Mutating a minibinder against S-adenosylmethionine decarboxylase proenzyme

The target was S-adenosylmethionine decarboxylase proenzyme from Chloroflexota, possibly a single domain of it: MNQLEPLGILILKSLGTQILLDLENCNSDILDDIDLIKTILKEAASLSGATIIGETFHKFQPVGVTGVVSIAESHICIHTWPEYSYASVDIFSCGDDFNLETASQIIGERLESTDSFSRVIERGLRDGQSNEDSNK

The starting binder had this sequence: SSNNFESMEDALKFMFQQQENAYEEYIEYAKENGYSKKKIAAAEQALEAFKEESEFDIEFVRERERQ

Predicted complex (target, then binder):
């Protein structure tokens, strides 16, 4: 896919991009701290350009946290397994204003992960020819 | 029967429904307030992606709690 496009080349564009992030060797105490997990996800969303419209977090027994931060056209979801020092993170973003890479980096650093794997998936592919909608 | 949070699966189903409701409320608000078609479609795609990930997450947790 060319990032330097000449005029006249049809380029498929996605409505959104999803990152599936597996974070290994995390700090297990952080993974079990619901207040800190909430802070981390909300900071990742905000620093990546998002406006938060909702959040839901739950602490499981004996250990583990699940949380979702909702942004108008995006979300960040996390599930932690402190007993394995592991977190799965799903980051979905539409549009140009939410930086998936920034959010991924913040979360990985704040959980103190030393081994990670990610997959990037484009969603809602369509051609780049706009149906000009002049609504403001 | 009412769900309580005796399992991670049941807790996740409840939490995911809350998050789906948040997306749906935003989409309804956006339609009522004349947001662009592109912006509404992006939000609808975000909701659809969330539902798909929710199903994967529930299956992953179900297997982990298999016992």
């Amino acid at each position: 896919m060319n990032q330097l496009e000449p005029l006249g080349i049809l380029i498929l564009k996605s409505l959104g991009t999803q990152i599936l992030l597996d974070l290994e060797n995390c700090n297990s105490d952080i993974l079990d701290d619901i207040d800190l997990i909430k802070t981390i996800l909300k900071e990742a969303a905000s620093l990546s350009g998002a406006t938060i419209i909702g959040e839901t977090f739950h602490k499981f027994q004996p250990v583990g946290v699940t949380g979702v931060v909702s942004i108008a056209e995006s979300h960040i979801c996390i599930h932690t397994w402190p007993e394995y020092s592991y977190a799965s993170v799903d980051i979905f973003s539409c549009g140009d204003d939410f930086n998936l890479e920034t959010a991924s980096q913040i979360i990985g650093e704040r959980l103190e992960s030393t081994d990670s794997f990610s997959r990037v998936i484009e969603r809602g592919l369509r051609d780049g020819q706009s149906n000009e909608d002049s609504n403001k | 029967s009412s769900n309580n949070f005796e399992s991670m699966e049941d807790a996740l189903k409840f939490m995911f429904q809350q998050q789906e409701n948040a997306y749906e409320e935003y989409i309804e608000y956006a339609k009522e307030n004349g947001y662009s078609k592109k912006k509404i479609a992006a939000a609808e795609q975000a909701l659809e992606a969330f539902k798909e990930e929710s199903e994967f997450d529930i299956e992953f947790v179900r297997e982990r709690e298999r016992q």

All structures and binding effects here are predictions, and experiments might show otherwise.

The first mutant changed binder Tyr26 to Leu, Ala46 to Gln and Phe50 to Asp, and was predicted to impair binding. In the parent, Tyr26 lay against target Ile53 and Ala72, Ala46 against target Glu73 and Phe92, and Phe50 against target Val68 and His75. The mutant could not be placed reliably, perhaps because it removed two rings and put a charge beside a nonpolar surface.

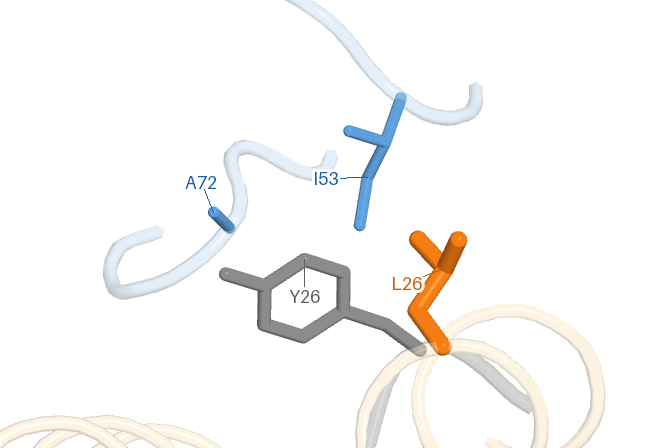
Tyr26 to Leu, overlaid on the parent's pose, with the old side chain gray, the new one orange, and target Ile53 and Ala72 blue. Each close-up shows one of several predicted models, with close polar atoms joined by dashes; the description keeps to bonds found in a majority of the models.

Changing Phe5 to Thr, Gln19 to Phe and Lys39 to His was expected to hurt. Phe5 had touched target His58, Gln19 had hydrogen-bonded to target Ser70, and Lys39 had formed a salt bridge with target Glu73. No dependable complex emerged, but a phenylalanine side chain could not have kept the bond to Ser70.

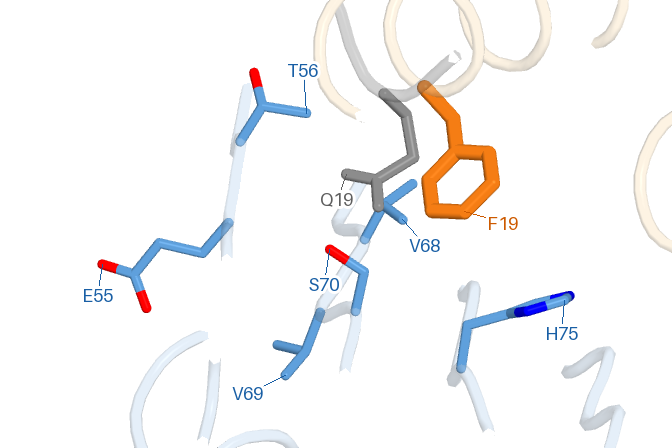
Gln19 to Phe, near target Glu55, Thr56, Val68 and Ser70.

Ala22 to Ile, Gln45 to Phe and Phe60 to Glu left predicted binding about the same, and the parent was kept. Ile22 settled on target Ile53 and Gly54, while Phe45 added target Phe92, Cys94, Arg123 and Gly124 to the glutamine's contact with Leu15. However, binder position 60 let go of target Trp81, and binder Arg64 lost its salt bridge to target Glu83. Gains and losses may have cancelled.

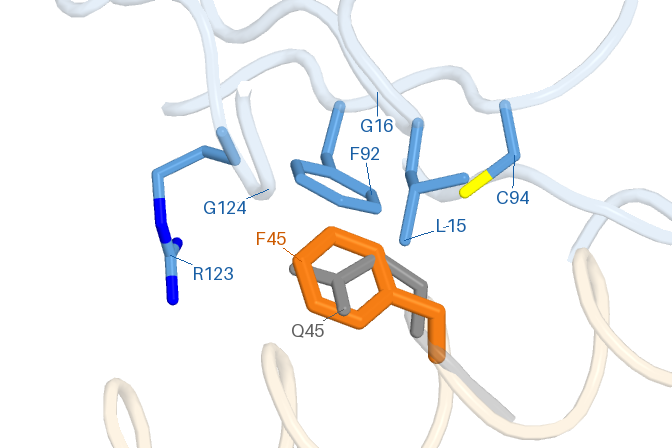
Gln45 to Phe, among target Leu15, Phe92, Cys94 and Arg123.

A mutant with Phe5 to Ile, Tyr23 to Met and Ala49 to Met was predicted to diminish binding. Tyr23 had hydrogen-bonded to target His75 and the backbone of Ser74, and Ala49 had rested on target Phe92. The new pose was uncertain, though lost hydrogen bonds and added bulk were both plausible causes.

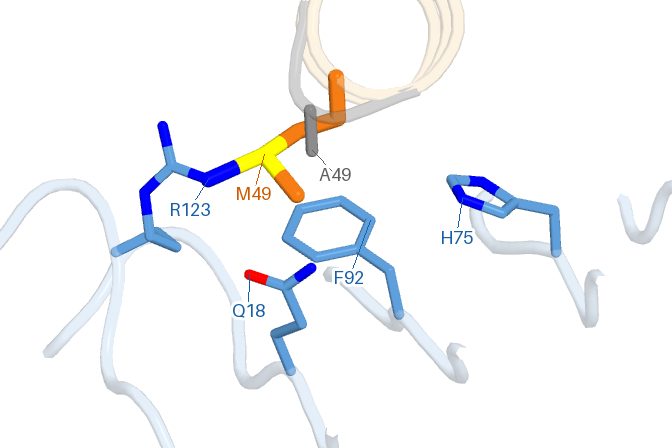
Ala49 to Met, near target His75, Phe92 and Arg123.

Together, Phe5 to Lys, Leu12 to Lys and Tyr23 to Leu were expected to hurt. Leu12 had nestled among target Phe60, Thr66 and His79, where a charge would probably be costly to bury, and leucine could not replace the hydrogen bonds of Tyr23. The new contacts were unresolved.

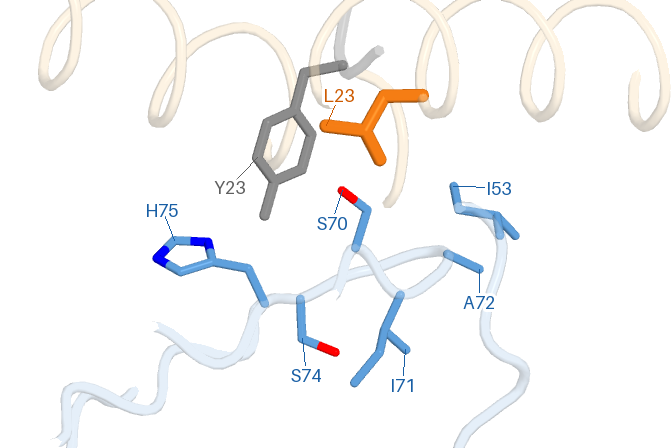
Tyr23 to Leu, near target Ile53, Ser74 and His75.

Leu12 to Trp, Gln19 to Leu and Phe60 to Glu were predicted to impair binding, and gave no trustworthy pose. Tryptophan may have been too large for the space by target Thr66 and His79. The other mutations removed the amide that bonded to target Ser70 and the ring that met target Trp81.

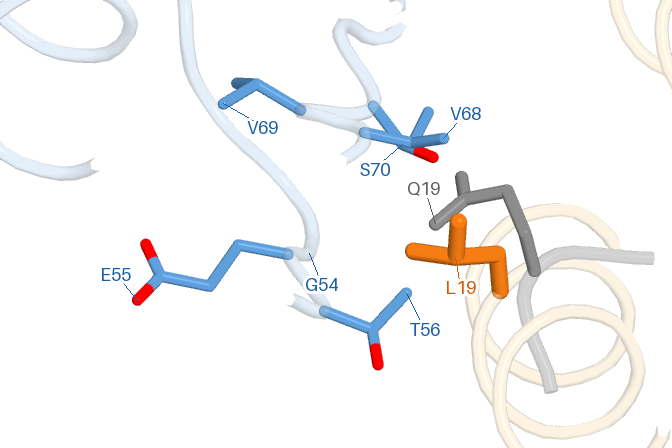
Gln19 to Leu, beside target Thr56, Val68 and Ser70.

The next mutant, Met8 to Phe, Lys37 to Phe and Ala46 to Thr, was predicted to diminish binding. Met8 had leaned on target Phe60, whereas Lys37 had only grazed target Asp133. Branched threonine might have crowded target Glu73 and Phe92, but without a reliable structure the cause stayed open.

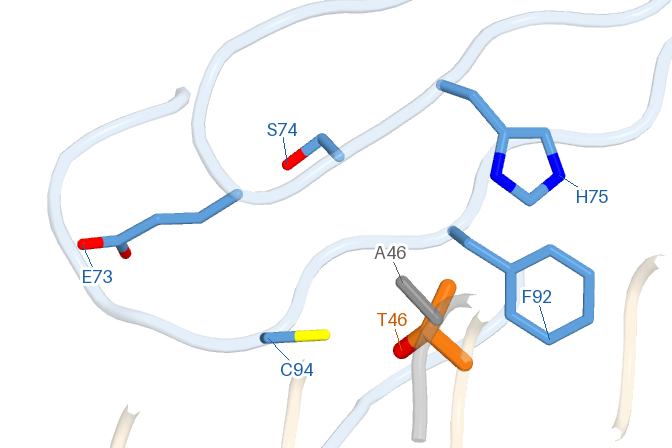
Ala46 to Thr, near target Glu73, Phe92 and Cys94.

Combining Gln19 to Met, Phe50 to His and Arg64 to Lys was expected to hurt. Gln19 and Phe50 had both contacted target Val68, and Arg64 had met target Trp81 and Glu83. The placement was doubtful, but methionine lacked the amide for target Ser70, and histidine offered a smaller, more polar ring.

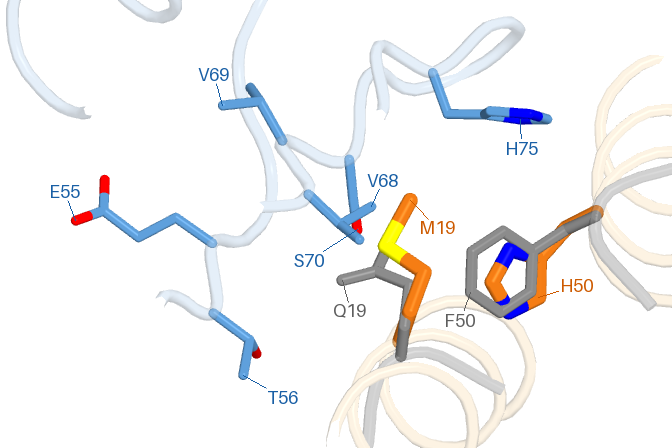
Gln19 to Met and Phe50 to His, with target Val68, Ser70 and His75.

Ala11 to Leu, Tyr23 to Leu and Arg64 to Asp were predicted to impair binding. Ala11 had fitted against target His58 and Phe60, possibly with little room to grow. Position 23 again lost its polar group, and Asp64 might have repelled target Glu83, although no clear pose was available to confirm this.

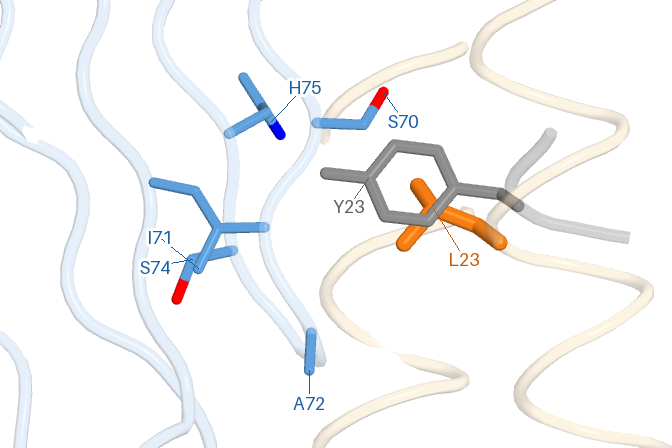
Tyr23 to Leu, beside target Ser70, Ile71, Ser74 and His75.

Mutating Phe5 to Gln, Ala42 to Val and Arg64 to Lys was predicted to diminish binding. Ala42 had sat against target Glu73 and Cys94. The mutant's interface could not be defined, but it lacked the flat ring and guanidinium groups of the residues that had met target His58 and Trp81.

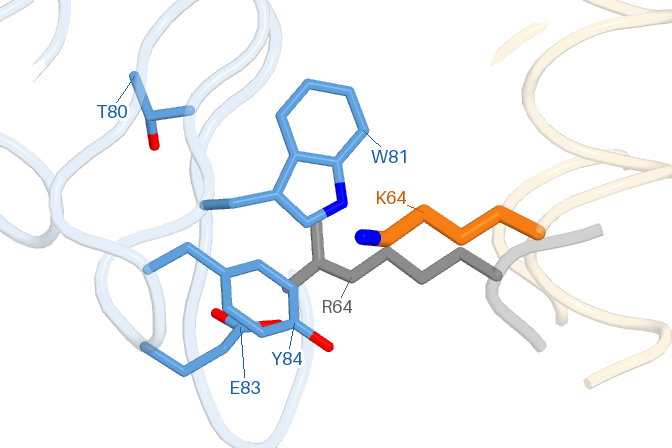
Arg64 to Lys, near target Trp81 and Glu83.

Asn3 to His, Tyr23 to Arg and Glu53 to Phe were predicted to boost binding greatly, and this mutant became the parent. Glu53 had been close to target Asp90, an acid facing an acid. Phe53 removed that likely repulsion and covered target His75, Cys77 and Asp90. Arg23 gave up the tyrosine's bond to His75 but bonded to the target backbone at both Ile71 and Ser74, a natural role for a side chain with several hydrogen-bond donors. Elsewhere, binder Phe16 reached target Val68 and binder Gln19 bonded to the backbone of target Glu55, while binder Ala46 left target Phe92. Position 3 made no lasting contact before or after, so the gain probably came from the other two mutations, in unknown shares.

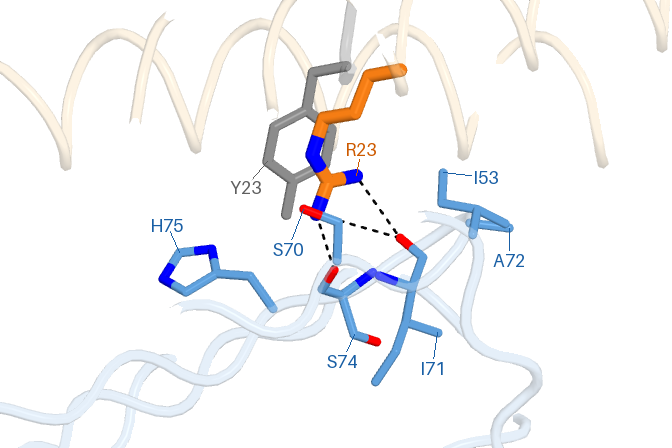
Tyr23 to Arg, with target Ser70, Ile71, Ser74 and His75.

On this parent, Gln18 to Ala, Ala46 to Val and Val61 to Ile were expected to hurt badly. Binder Gln18 had hydrogen-bonded to target Thr56, while Ala46 and Val61 had touched target Glu73 and His79, respectively. Removing a bond and enlarging two contact residues may explain why no convincing complex formed.

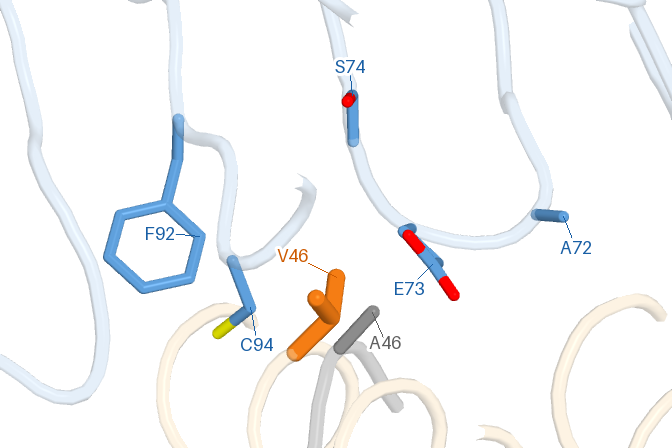
Ala46 to Val, near target Glu73, Ser74 and Phe92.

Ala11 to Ser, Met15 to Asn and Gln18 to Leu were predicted to impair binding severely. Met15 had spanned target Thr56, Phe57, His58 and Thr66, whereas the shorter, polar asparagine reached only Thr56. Position 11 lost target Phe60, and binder positions 18 and 19 lost their bonds to target Thr56 and Glu55. A regained salt bridge from binder Lys39 to target Glu73 apparently could not offset the thinner coverage of this strand.

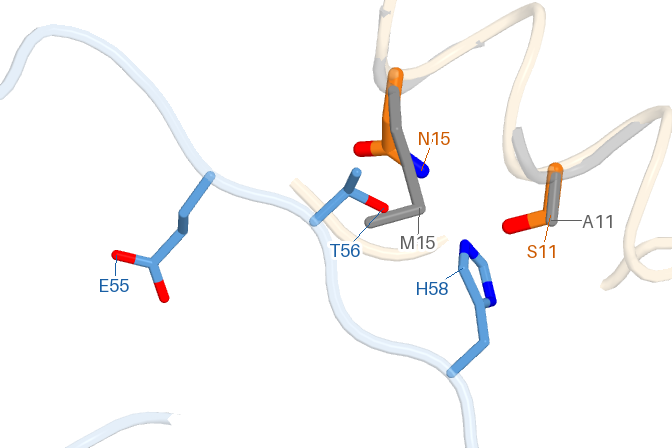
Met15 to Asn and Ala11 to Ser, with the parent overlaid on the new pose, by target Glu55, Thr56 and His58.

A mutant carrying Ala11 to Trp, Phe50 to Asn and Phe53 to Tyr was predicted to diminish binding sharply. Trp11 spread across target Thr56, Phe57, His58 and Phe60, and Tyr53 bonded to target Asp90 but left Cys77. Asn50 only brushed target His75, and both it and binder Phe16 were out of contact with target Val68. Binder Asp57 also drew near the like charge of target Asp90. Lost central packing and this repulsion may have outweighed the new contacts.

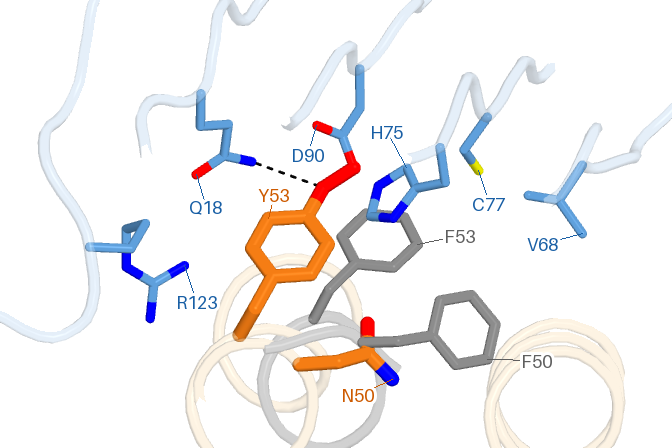
Phe53 to Tyr and Phe50 to Asn, with target Val68, His75, Cys77 and Asp90.

Ala22 to Thr, Ala42 to Leu and Gln45 to Phe were predicted to improve binding, and all were carried into the new parent. Thr22 rested on target Ile53, which alanine had scarcely reached. Leu42 kept target Glu73 and added Cys94, while Phe45 kept target Leu15 and Cys94 and added Phe92. Fuller burial of this largely nonpolar patch was a likely reason. Phe45 had also appeared in the neutral mutant that sacrificed binder Phe60, but neither mutant isolated its effect.

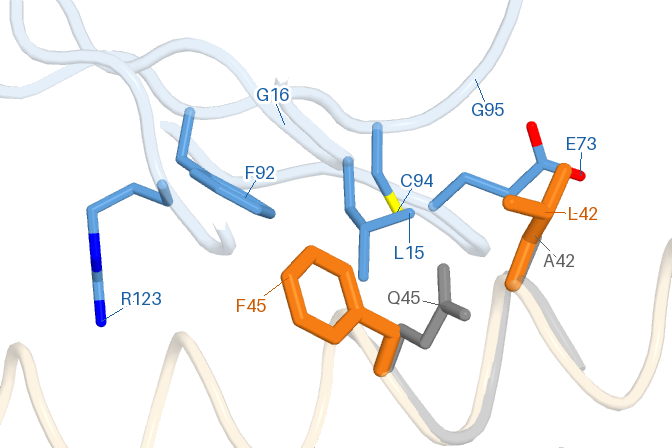
Gln45 to Phe and Ala42 to Leu, with target Leu15, Glu73, Phe92 and Cys94.

Against that parent, Gln19 to Thr, Tyr26 to Glu and Asp57 to Thr were expected to hurt greatly. Gln19 had bonded to target Ser70, and Asp57 to target His79. The binder's position became uncertain; threonine may have lacked the reach for either bond, and glutamate seemed a poor partner for nonpolar target Ile53 and Ala72.

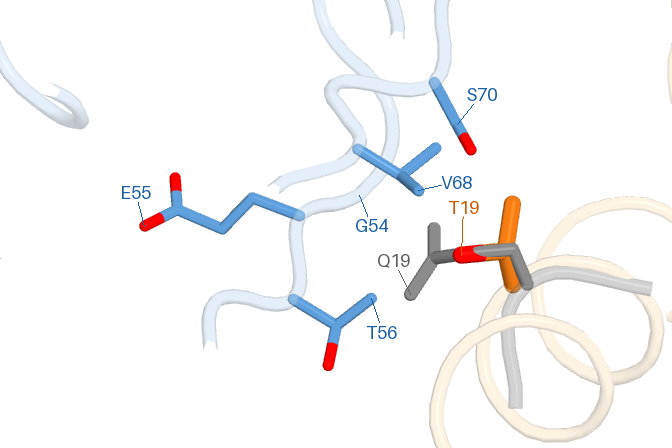
Gln19 to Thr, overlaid on the parent's pose, near target Glu55, Thr56, Val68 and Ser70.

Leu42 to Phe, Ala46 to Lys and Glu52 to Trp were predicted to impair binding heavily, leaving no credible pose. Tryptophan could not keep the salt bridge from Glu52 to target Arg123. The other two mutations added bulk near target Glu73, where crowding may have outweighed any attraction to lysine.

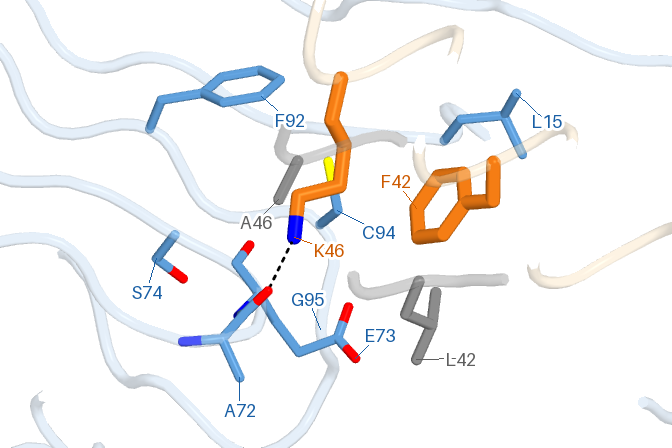
Ala46 to Lys and Leu42 to Phe, with target Glu73, Phe92 and Cys94.

Changing Ala49 to Gly, Phe50 to Tyr and Asp57 to Glu was predicted to diminish binding greatly. Gly49 lost target Phe92 and may have loosened the helix, while Tyr50 kept target His75 but lost Val68. Glu57 still bonded to target His79, yet the longer side chain brought its charge near target Asp90.

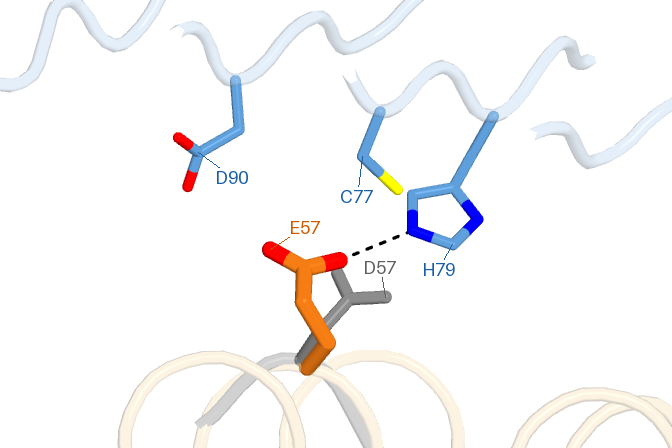
Asp57 to Glu, with target Cys77, His79 and Asp90.

Phe5 to Gln, Ala49 to Trp and Asp57 to Leu were expected to hurt severely. Trp49 reached target His75 and Arg123 as well as Phe92, but the binder shifted. Position 57 lost its bond to target His79, position 5 left target His58, Ala11 left target Phe60, and Leu12 left target Thr66 and His79. The large ring, the missing bond or both may have unseated the helices.

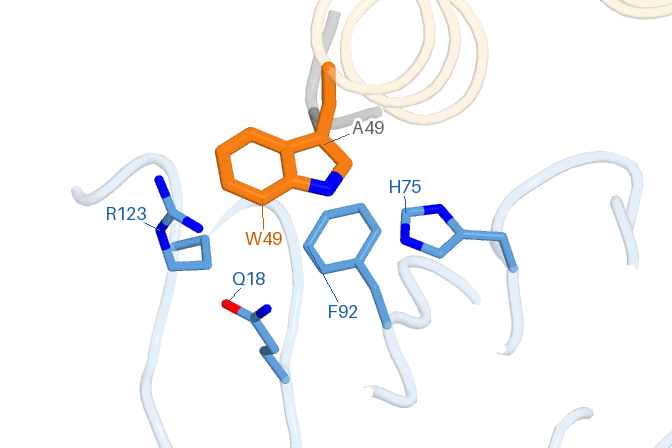
Ala49 to Trp, near target His75, Phe92 and Arg123.

The best design carried Asn3 to His, Ala22 to Thr, Tyr23 to Arg, Ala42 to Leu, Gln45 to Phe and Glu53 to Phe, and was predicted to bind far better than the start: SSHNFESMEDALKFMFQQQENTREEYIEYAKENGYSKKKIALAEFALEAFKEFSEFDIEFVRERERQ

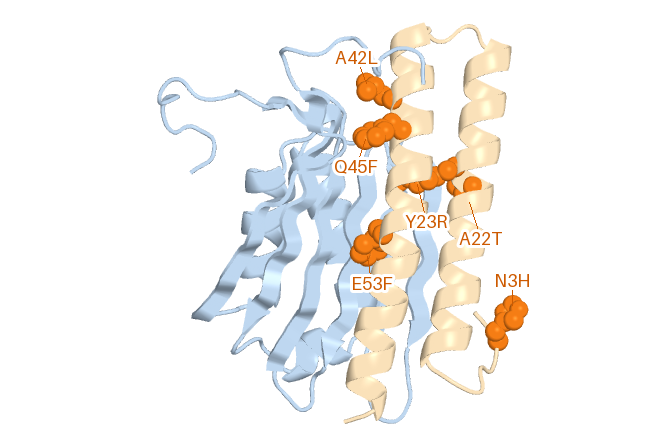
The final complex, with the target pale blue, the binder pale orange and the mutated side chains as orange spheres.

The predictions favored nonpolar coverage of the target's strands, although mutations always came in groups, so each position's role was inferred. The preferred binder had Leu12 and Met15 around target Thr66, Tyr26 on target Ile53, Phe50 and Phe53 around target His75, Leu42 and Phe45 around target Cys94, and Phe60 on target Trp81. Its polar residues had specific partners: Gln18 with target Thr56, Gln19 with target Ser70, Arg23 with the target backbone at Ile71 and Ser74, Glu52 with target Arg123, and Asp57 with target His79.

The predictions disfavored acids close to target Asp90, nonpolar replacements for those polar residues, and more polar side chains at binder positions 12, 15 and 50. They also favored keeping alanine at binder positions 11, 46 and 49, since every mutant that replaced one fared worse, even when the new side chain touched more of the target.